User: The target is a cell division protein from Streptomyces.

Target sequence: MPRIPRAEHPPVATGPEVADQAQGLITGDTPLVRTVPVRLRYDPGTAPETVRFGFPDDVEWAFPRTLLETGLRTPARGGDIGVWPCGRVQTVVEFHTADGVQVVQFDTTTLTRFLRHTYAAGAPIPAH

Starting binder: MSKKELIRKLVEEGGEGFRALARAVRNGEVTLSEIADVLLEIFPSLDELEDFFEDVLDEFPPDDPDYIIVQAMKLKTFYEFRRRQ

Structure prediction before any mutation:
Amino acid sequence: MPRIPRAEHPPVATGPEVADQAQGLITGDTPLVRTVPVRLRYDPGTAPETVRFGFPDDVEWAFPRTLLETGLRTPARGGDIGVWPCGRVQTVVEFHTADGVQVVQFDTTTLTRFLRHTYAAGAPIPAH
Amino acid sequence: MSKKELIRKLVEEGGEGFRALARAVRNGEVTLSEIADVLLEIFPSLDELEDFFEDVLDEFPPDDPDYIIVQAMKLKTFYEFRRRQ
């Protein structure tokens, strides 16, 4: 999986970063079934419209938060990322690479909790 | 009995059948694709598949080593359903 460089633009404003953790189920093209830890990140100060999924060995995927939100309700594709509900309680994220498609299943509640955290972190502070 | 007929029989046995399927997957005797093919013949809709897997997975504690194999069967079946549409 290609490495995505971190953004080099300075943050416009500081807000609380979100760093949640999930377990992703991977089956790949083999009968081996395993789970991997995935870090779910969101930085409203540098990239307020973007979520990041961090995998072992410094592999990171960045994609629109709206794609994740839409894909939790109905199948959605944006560029190299697909997101779709796998029944009522799991969600699949597809990562399309030159070598094929990496398919990872997450508990939906973990992803909705992450999204809720991201909206709380990016919410405007009332003027009063 | 063909492999397909055996898989169908085990699917119809519910949780006990899925323990045998998980063992067969672990041993390389049956693939996730072969199981998904049978499930897609039995259940023509995602709602029926979801209801079915909900019932099956209730028989597997999350710390059971078979639990993630049955979850992988669900993932493969849903993936194949969507890919064929």

Expert: Every structure and binding effect discussed here is a computed prediction, not an experimental measurement.

User: How does Q71L look for binding?

Expert: Promising: predicted binding improves greatly. The binder's Gln71 hydrogen-bonds to target Gln105, whereas Leu71 rests against target Gln90. Binder Lys74 also gains a hydrogen bond to the backbone of target Cys86. Nonpolar packing seems to suit this spot better than the original polar contact. The swap carries forward into the best design so far.

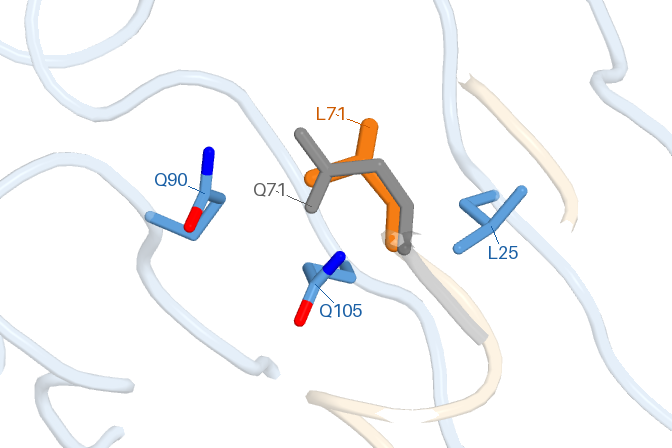
Q71L is shown near target Leu25, Gln90 and Gln105, with the old side chain gray, the new one orange and target residues blue. Dashes in these pictures mark polar contacts in a single prediction; the text goes by what most predictions agree on, which may be fewer bonds.

User: Should I expect R82Q to boost binding?

Expert: No, expect a steep decline. Binder Arg82 lies against target Pro75 and Trp84, and with glutamine the binder has no reliable placement. A long, positive side chain may suit the tryptophan ring better than a shorter, neutral one.

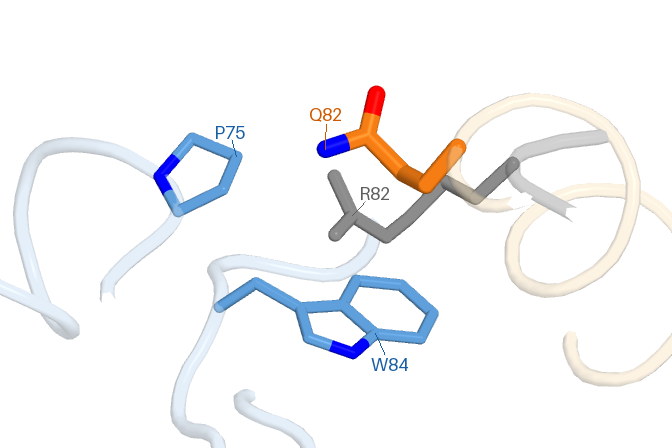
R82Q is shown beside target Pro75 and Trp84.

User: Can you tell me whether I69M, A72L and R82I together damage the interface?

Expert: Yes, predicted binding suffers badly. Binder Ile69 and Ala72 touch target Val33, while Arg82 meets target Pro75 and Trp84. This candidate yields no dependable complex, so the loss cannot be traced to one swap.

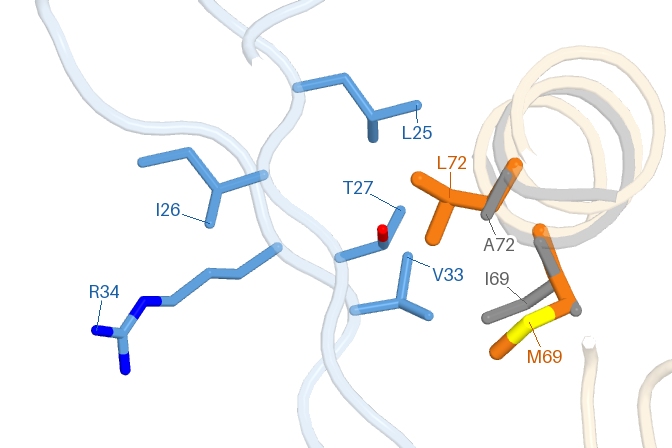
A72L and I69M are overlaid on the earlier pose near target Leu25, Thr27 and Val33.

User: How do E50Q, I68W and K74L look?

Expert: Poor; modelled binding deteriorates sharply. Beforehand, binder Glu50 forms a salt bridge with target Arg88, Ile68 touches target Val33, and Lys74 hydrogen-bonds to target Cys86 and Gln90. The swaps remove charges and add bulk, but the new arrangement is too uncertain to show which matters.

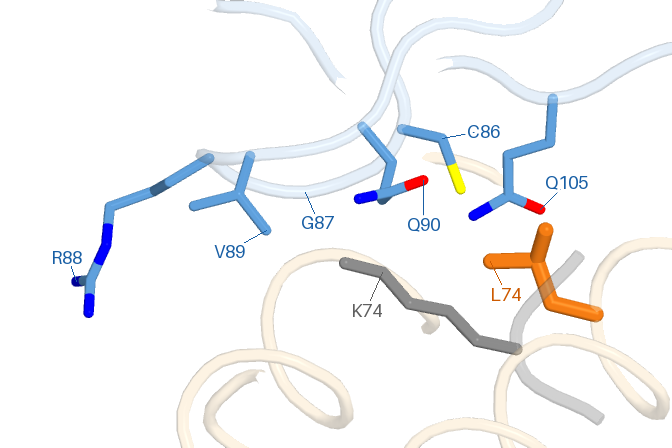
K74L is shown near target Cys86, Gly87 and Gln90.

User: Should I expect R83K to boost binding?

Expert: No, expect essentially no change. Neither arginine nor lysine at binder position 83 keeps a steady contact with the target, which probably explains the indifference. Arg83 stays.

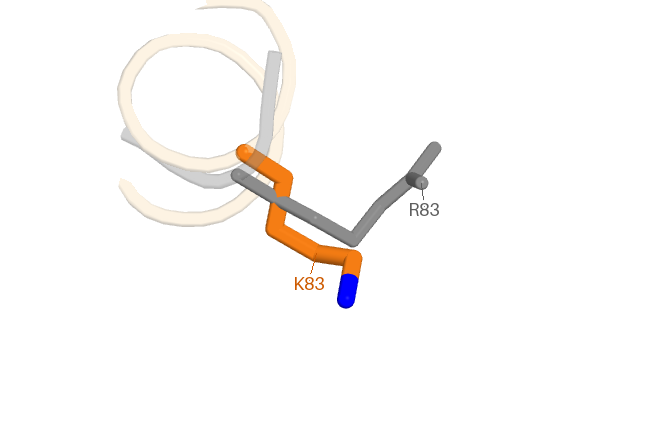
R83K is shown with no target residue close enough to draw.

User: Does Y79W damage the interface?

Expert: No, binding is predicted to hold. Binder Tyr79 and its replacement both sit against target Trp84 and Val103, so either aromatic ring appears to cover this hydrophobic patch. The best design so far keeps tyrosine.

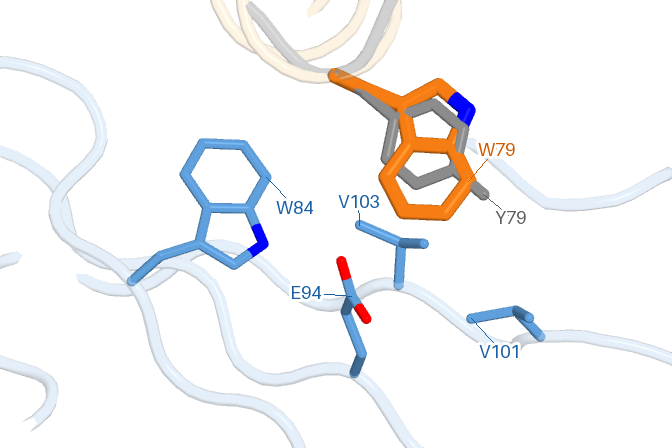
Y79W is shown with target Trp84, Glu94, Val101 and Val103.

User: How does L75I look for binding?

Expert: Poor; predicted binding falls a long way. Binder Leu75 contacts target Val103 and Gln105, while Ile75 meets target Cys86, Val92 and Gln105. Binder Tyr79 gains target Glu94, but the binder's Asp51, Ile68 and Phe78 lose their contacts with target Arg88, Val33 and Gly87, respectively. Isoleucine branches nearer the backbone, which may unsettle the helix's fit.

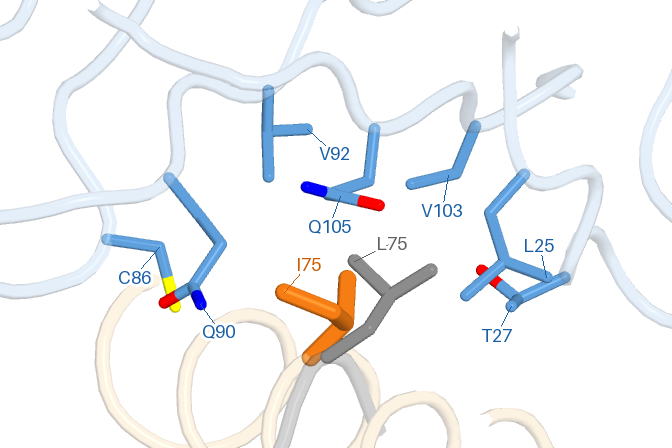
L75I is shown among target Cys86, Val92, Val103 and Gln105.

User: Should I expect a boost from T31H, L75W and R82I?

Expert: No, expect a large decline. Binder Thr31, in a loop, has no lasting target contact, but Leu75 and Arg82 both do. Crowding at 75 or losing the arginine could be responsible, though no trustworthy structure emerges to distinguish them.

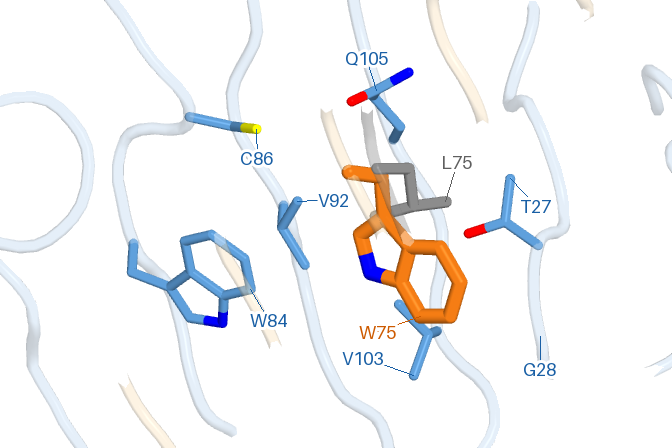
L75W is shown near target Trp84, Val103 and Gln105.

User: Would K74W, L75Y and F78Y damage the interface?

Expert: Yes, computed binding suffers severely. The binder's Lys74, Leu75 and Phe78 cover the target surface around Trp84, Cys86, Gln90 and Val103. Enlarging them all may overfill that space, but the new contacts cannot be assigned reliably.

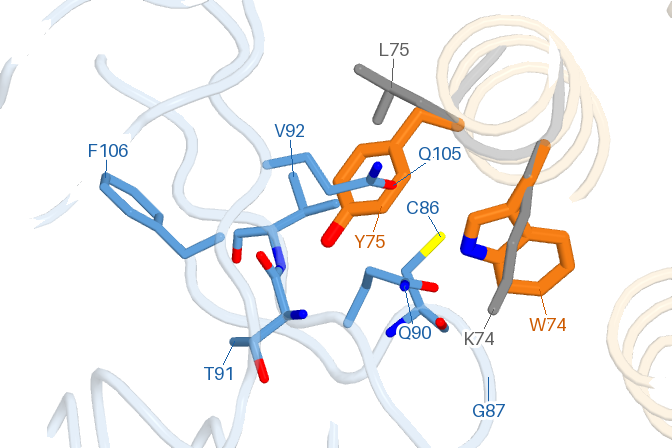
L75Y and K74W are overlaid on the earlier pose near target Cys86, Gln90 and Gln105.

User: How does R82M look?

Expert: Poor; predicted binding is much weaker. Binder Met82 touches target Pro75 and Trp84 just as arginine does, so the contacts do not explain the drop. Since glutamine also fares badly, the missing ingredient may be positive charge near the aromatic ring, a cation–pi attraction.

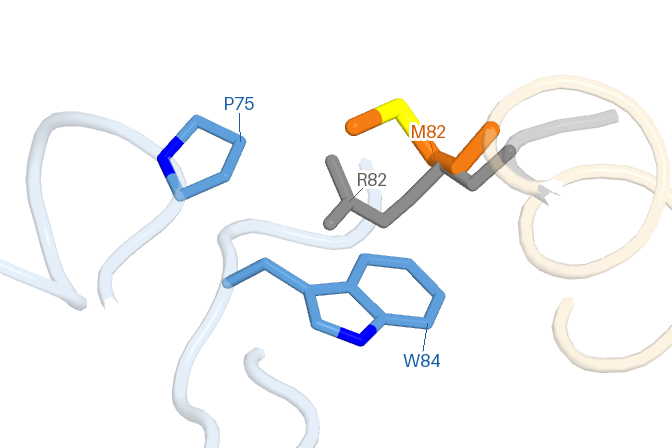
R82M is shown beside target Pro75 and Trp84.

User: Should I expect L32V, L71I and Y79E to help?

Expert: No, expect a major decline. The binder shifts: its residue 32 moves from target Thr27 to the target's own Leu32, and its residue 71 from target Gln90 to Val33. Binder Glu79 keeps target Val103 but trades Trp84 for a hydrogen bond to Thr27. Despite new contacts elsewhere, binder Glu50 and Asp51 lose their salt bridges to target Arg88. No single swap can be blamed.

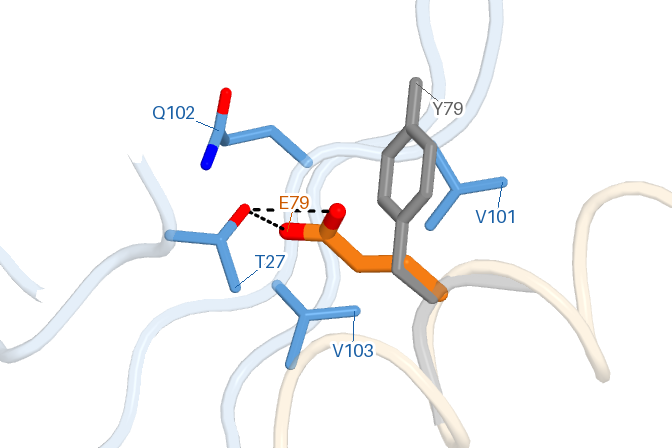
Y79E is shown near target Thr27 and Val103, with the old binder overlaid on the new pose.

User: Can you tell me whether E50W damages the interface?

Expert: Yes, predicted binding suffers greatly. Binder Glu50 nestles against target Gly87 and Arg88, pairing with the arginine's charge. With tryptophan, no convincing bound arrangement appears. Either the added bulk or the lost charge could matter.

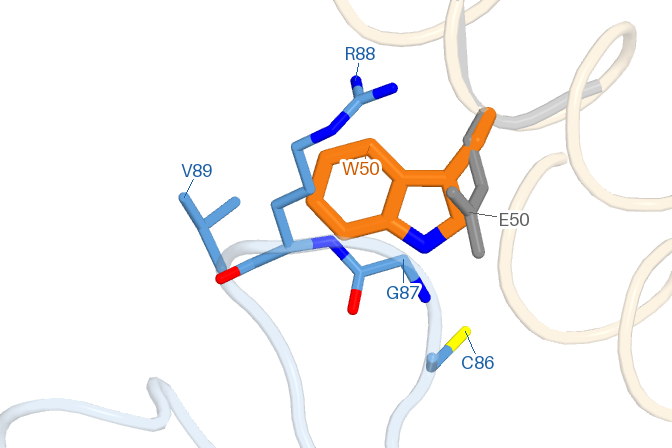
E50W is overlaid on the earlier pose near target Gly87 and Arg88.

User: How do D51K, I68E and R82L look?

Expert: Poor; modelled binding drops steeply, and the binder's position becomes uncertain. Binder Asp51 pairs with target Arg88, which lysine might repel. However, the candidate also puts a charge beside target Val33 and removes binder Arg82, so the causes are entangled.

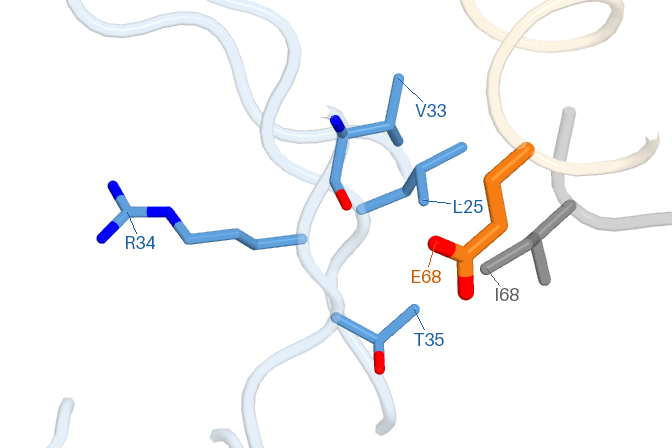
I68E is shown near target Leu25, Val33 and Thr35.

User: Should I expect L75G to boost binding?

Expert: No, expect a sharp decline. Where binder Leu75 presses against target Val103 and Gln105, glycine only grazes target Trp84, Cys86 and Gln105. Binder Ser33 gains hydrogen bonding to target Asp29, but the contacts lost elsewhere with L75I disappear again. Leucine's size and shape both seem to help seat the helix.

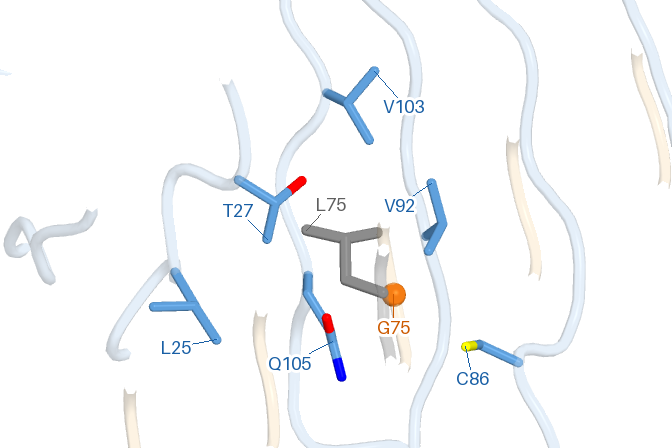
L75G is shown among target Cys86, Val103 and Gln105.

User: Do L32F, E50V and A72S damage the interface?

Expert: No, predicted binding holds about level. Binder residue 32 moves from target Thr27 to Pro31 and Val33, and binder Ser72 keeps alanine's contact with target Val33. Binder Val50 loses the salt bridge yet still touches target Gly87 and Arg88. That suggests bulk is the trouble with E50W, although the accompanying swaps may compensate here. The candidate is not kept.

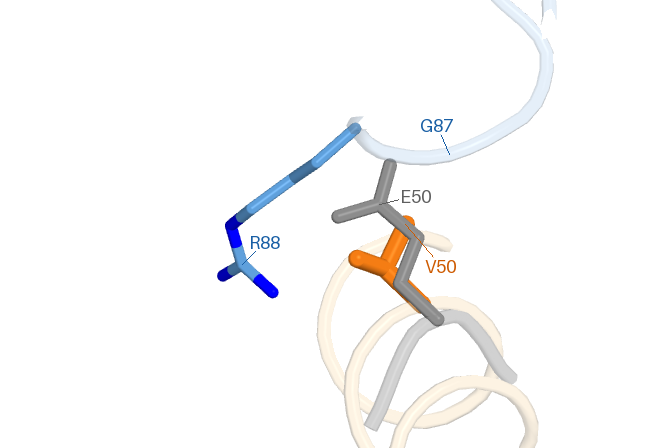
E50V is shown beside target Gly87 and Arg88.

User: How do Y67T, L75H and R82M look?

Expert: Poor; computed binding deteriorates heavily, with no dependable placement. Binder Tyr67 has no stable target contact, while histidine at 75 puts a polar ring where leucine meets target Val103. R82M is already costly alone, so the other swaps' shares are unclear.

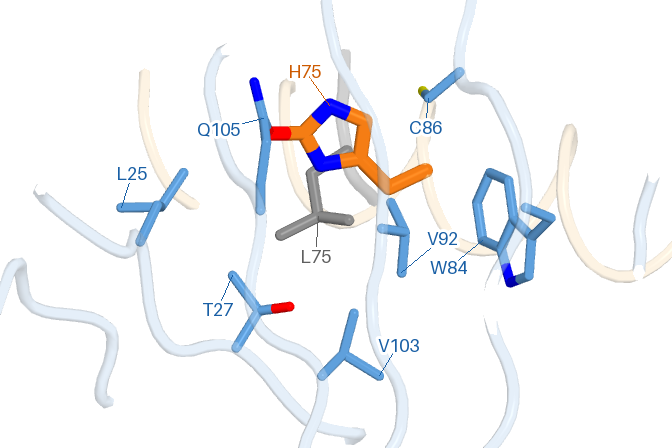
L75H is shown near target Trp84, Val103 and Gln105.

User: Should I expect a boost from E50K, I69Q and K74I?

Expert: No, expect a large decline. Binder Lys50 could repel target Arg88, Gln69 replaces a nonpolar neighbor of target Val33, and Ile74 cannot make lysine's side-chain hydrogen bonds. These remain possibilities, because the resulting complex is poorly defined.

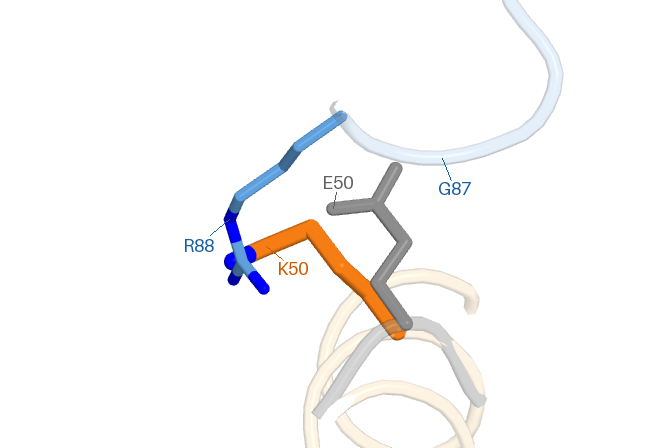
E50K is overlaid on the earlier pose beside target Gly87 and Arg88.

User: Would I68D, K74M and Y79W damage the interface?

Expert: No, they are predicted to benefit binding greatly. Binder Asp68 keeps isoleucine's contact with target Val33 and adds Leu25. Binder Met74 gives up lysine's hydrogen bonds but lies against target Cys86 and Gln90. Binder Trp79 reaches target Glu94 as well as Trp84 and Val103. Elsewhere, binder Leu71 gains a backbone hydrogen bond to target Gln105, Leu75 gains target Trp84, and Ala72 leaves target Val33.

Broader packing may explain the gain. Y79W alone changes little, so the other swaps or the combination presumably matter. All three carry forward into the best design so far.

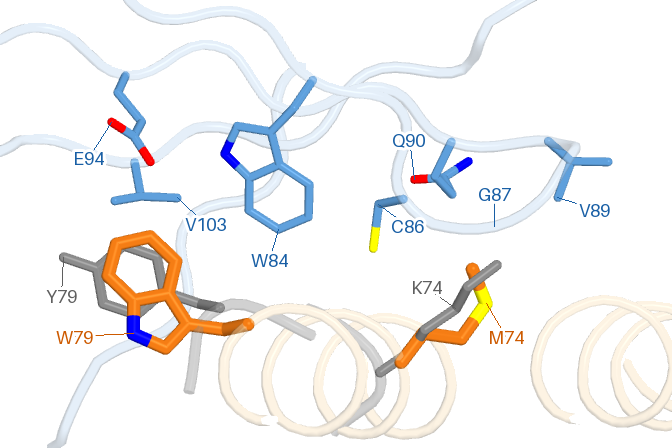
K74M and Y79W are shown with target Trp84, Cys86, Gln90, Glu94 and Val103.

User: How do E50Q, E54T and R82D look?

Expert: Poor; predicted binding falls far below the best design so far. Binder Glu50 and Glu54 both form salt bridges with target Arg88. The swaps neutralize them and reverse the charge beside target Trp84. Any of these could hurt, and there is no reliable structure to separate them.

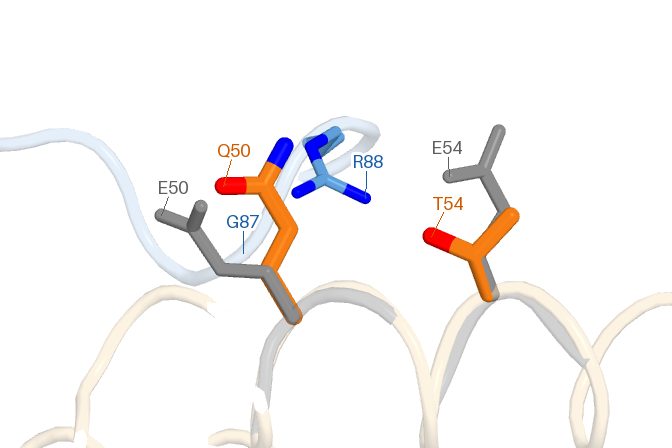
E50Q and E54T are overlaid on the earlier pose near target Gly87 and Arg88.

User: Which design comes out best overall?

Expert: The one carrying I68D, Q71L, K74M and Y79W. It is predicted to bind far better than the start, with a confidently modelled interface.

Final binder: MSKKELIRKLVEEGGEGFRALARAVRNGEVTLSEIADVLLEIFPSLDELEDFFEDVLDEFPPDDPDYDIVLAMMLKTFWEFRRRQ

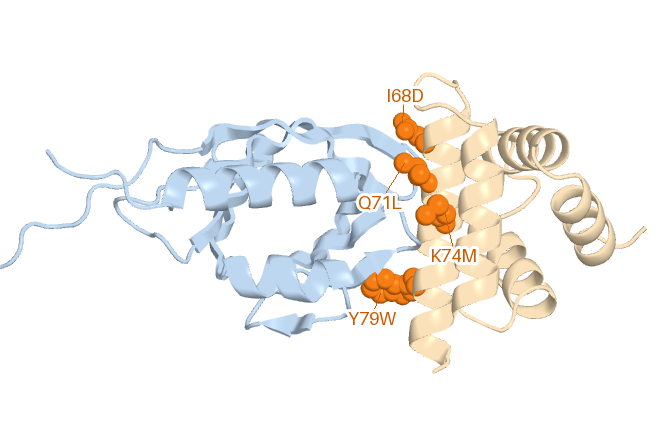
The final complex is shown with the target pale blue, the binder pale orange and the changed side chains as orange spheres.

User: What does this target want from a binder?

Expert: The predictions favor a helix laying mostly nonpolar side chains across the target's strands. On the binder, that means leucine at 71 against target Gln90, leucine at 75 against target Trp84, Val103 and Gln105, and an aromatic ring at 79. Binder Phe78 covers target Trp84, Cys86 and Gly87, Met74 adjoins target Cys86, and Asp68 and Ile69 meet target Val33, though none of these is tested alone.

They also favor binder Arg82 beside target Pro75 and Trp84. The binder's acidic Glu50, Asp51 and Glu54 complement target Arg88, although valine at 50 is tolerated in one combination. The changes to avoid in the binder are a bulky ring at 50, isoleucine or glycine at 75, and neutral replacements for Arg82.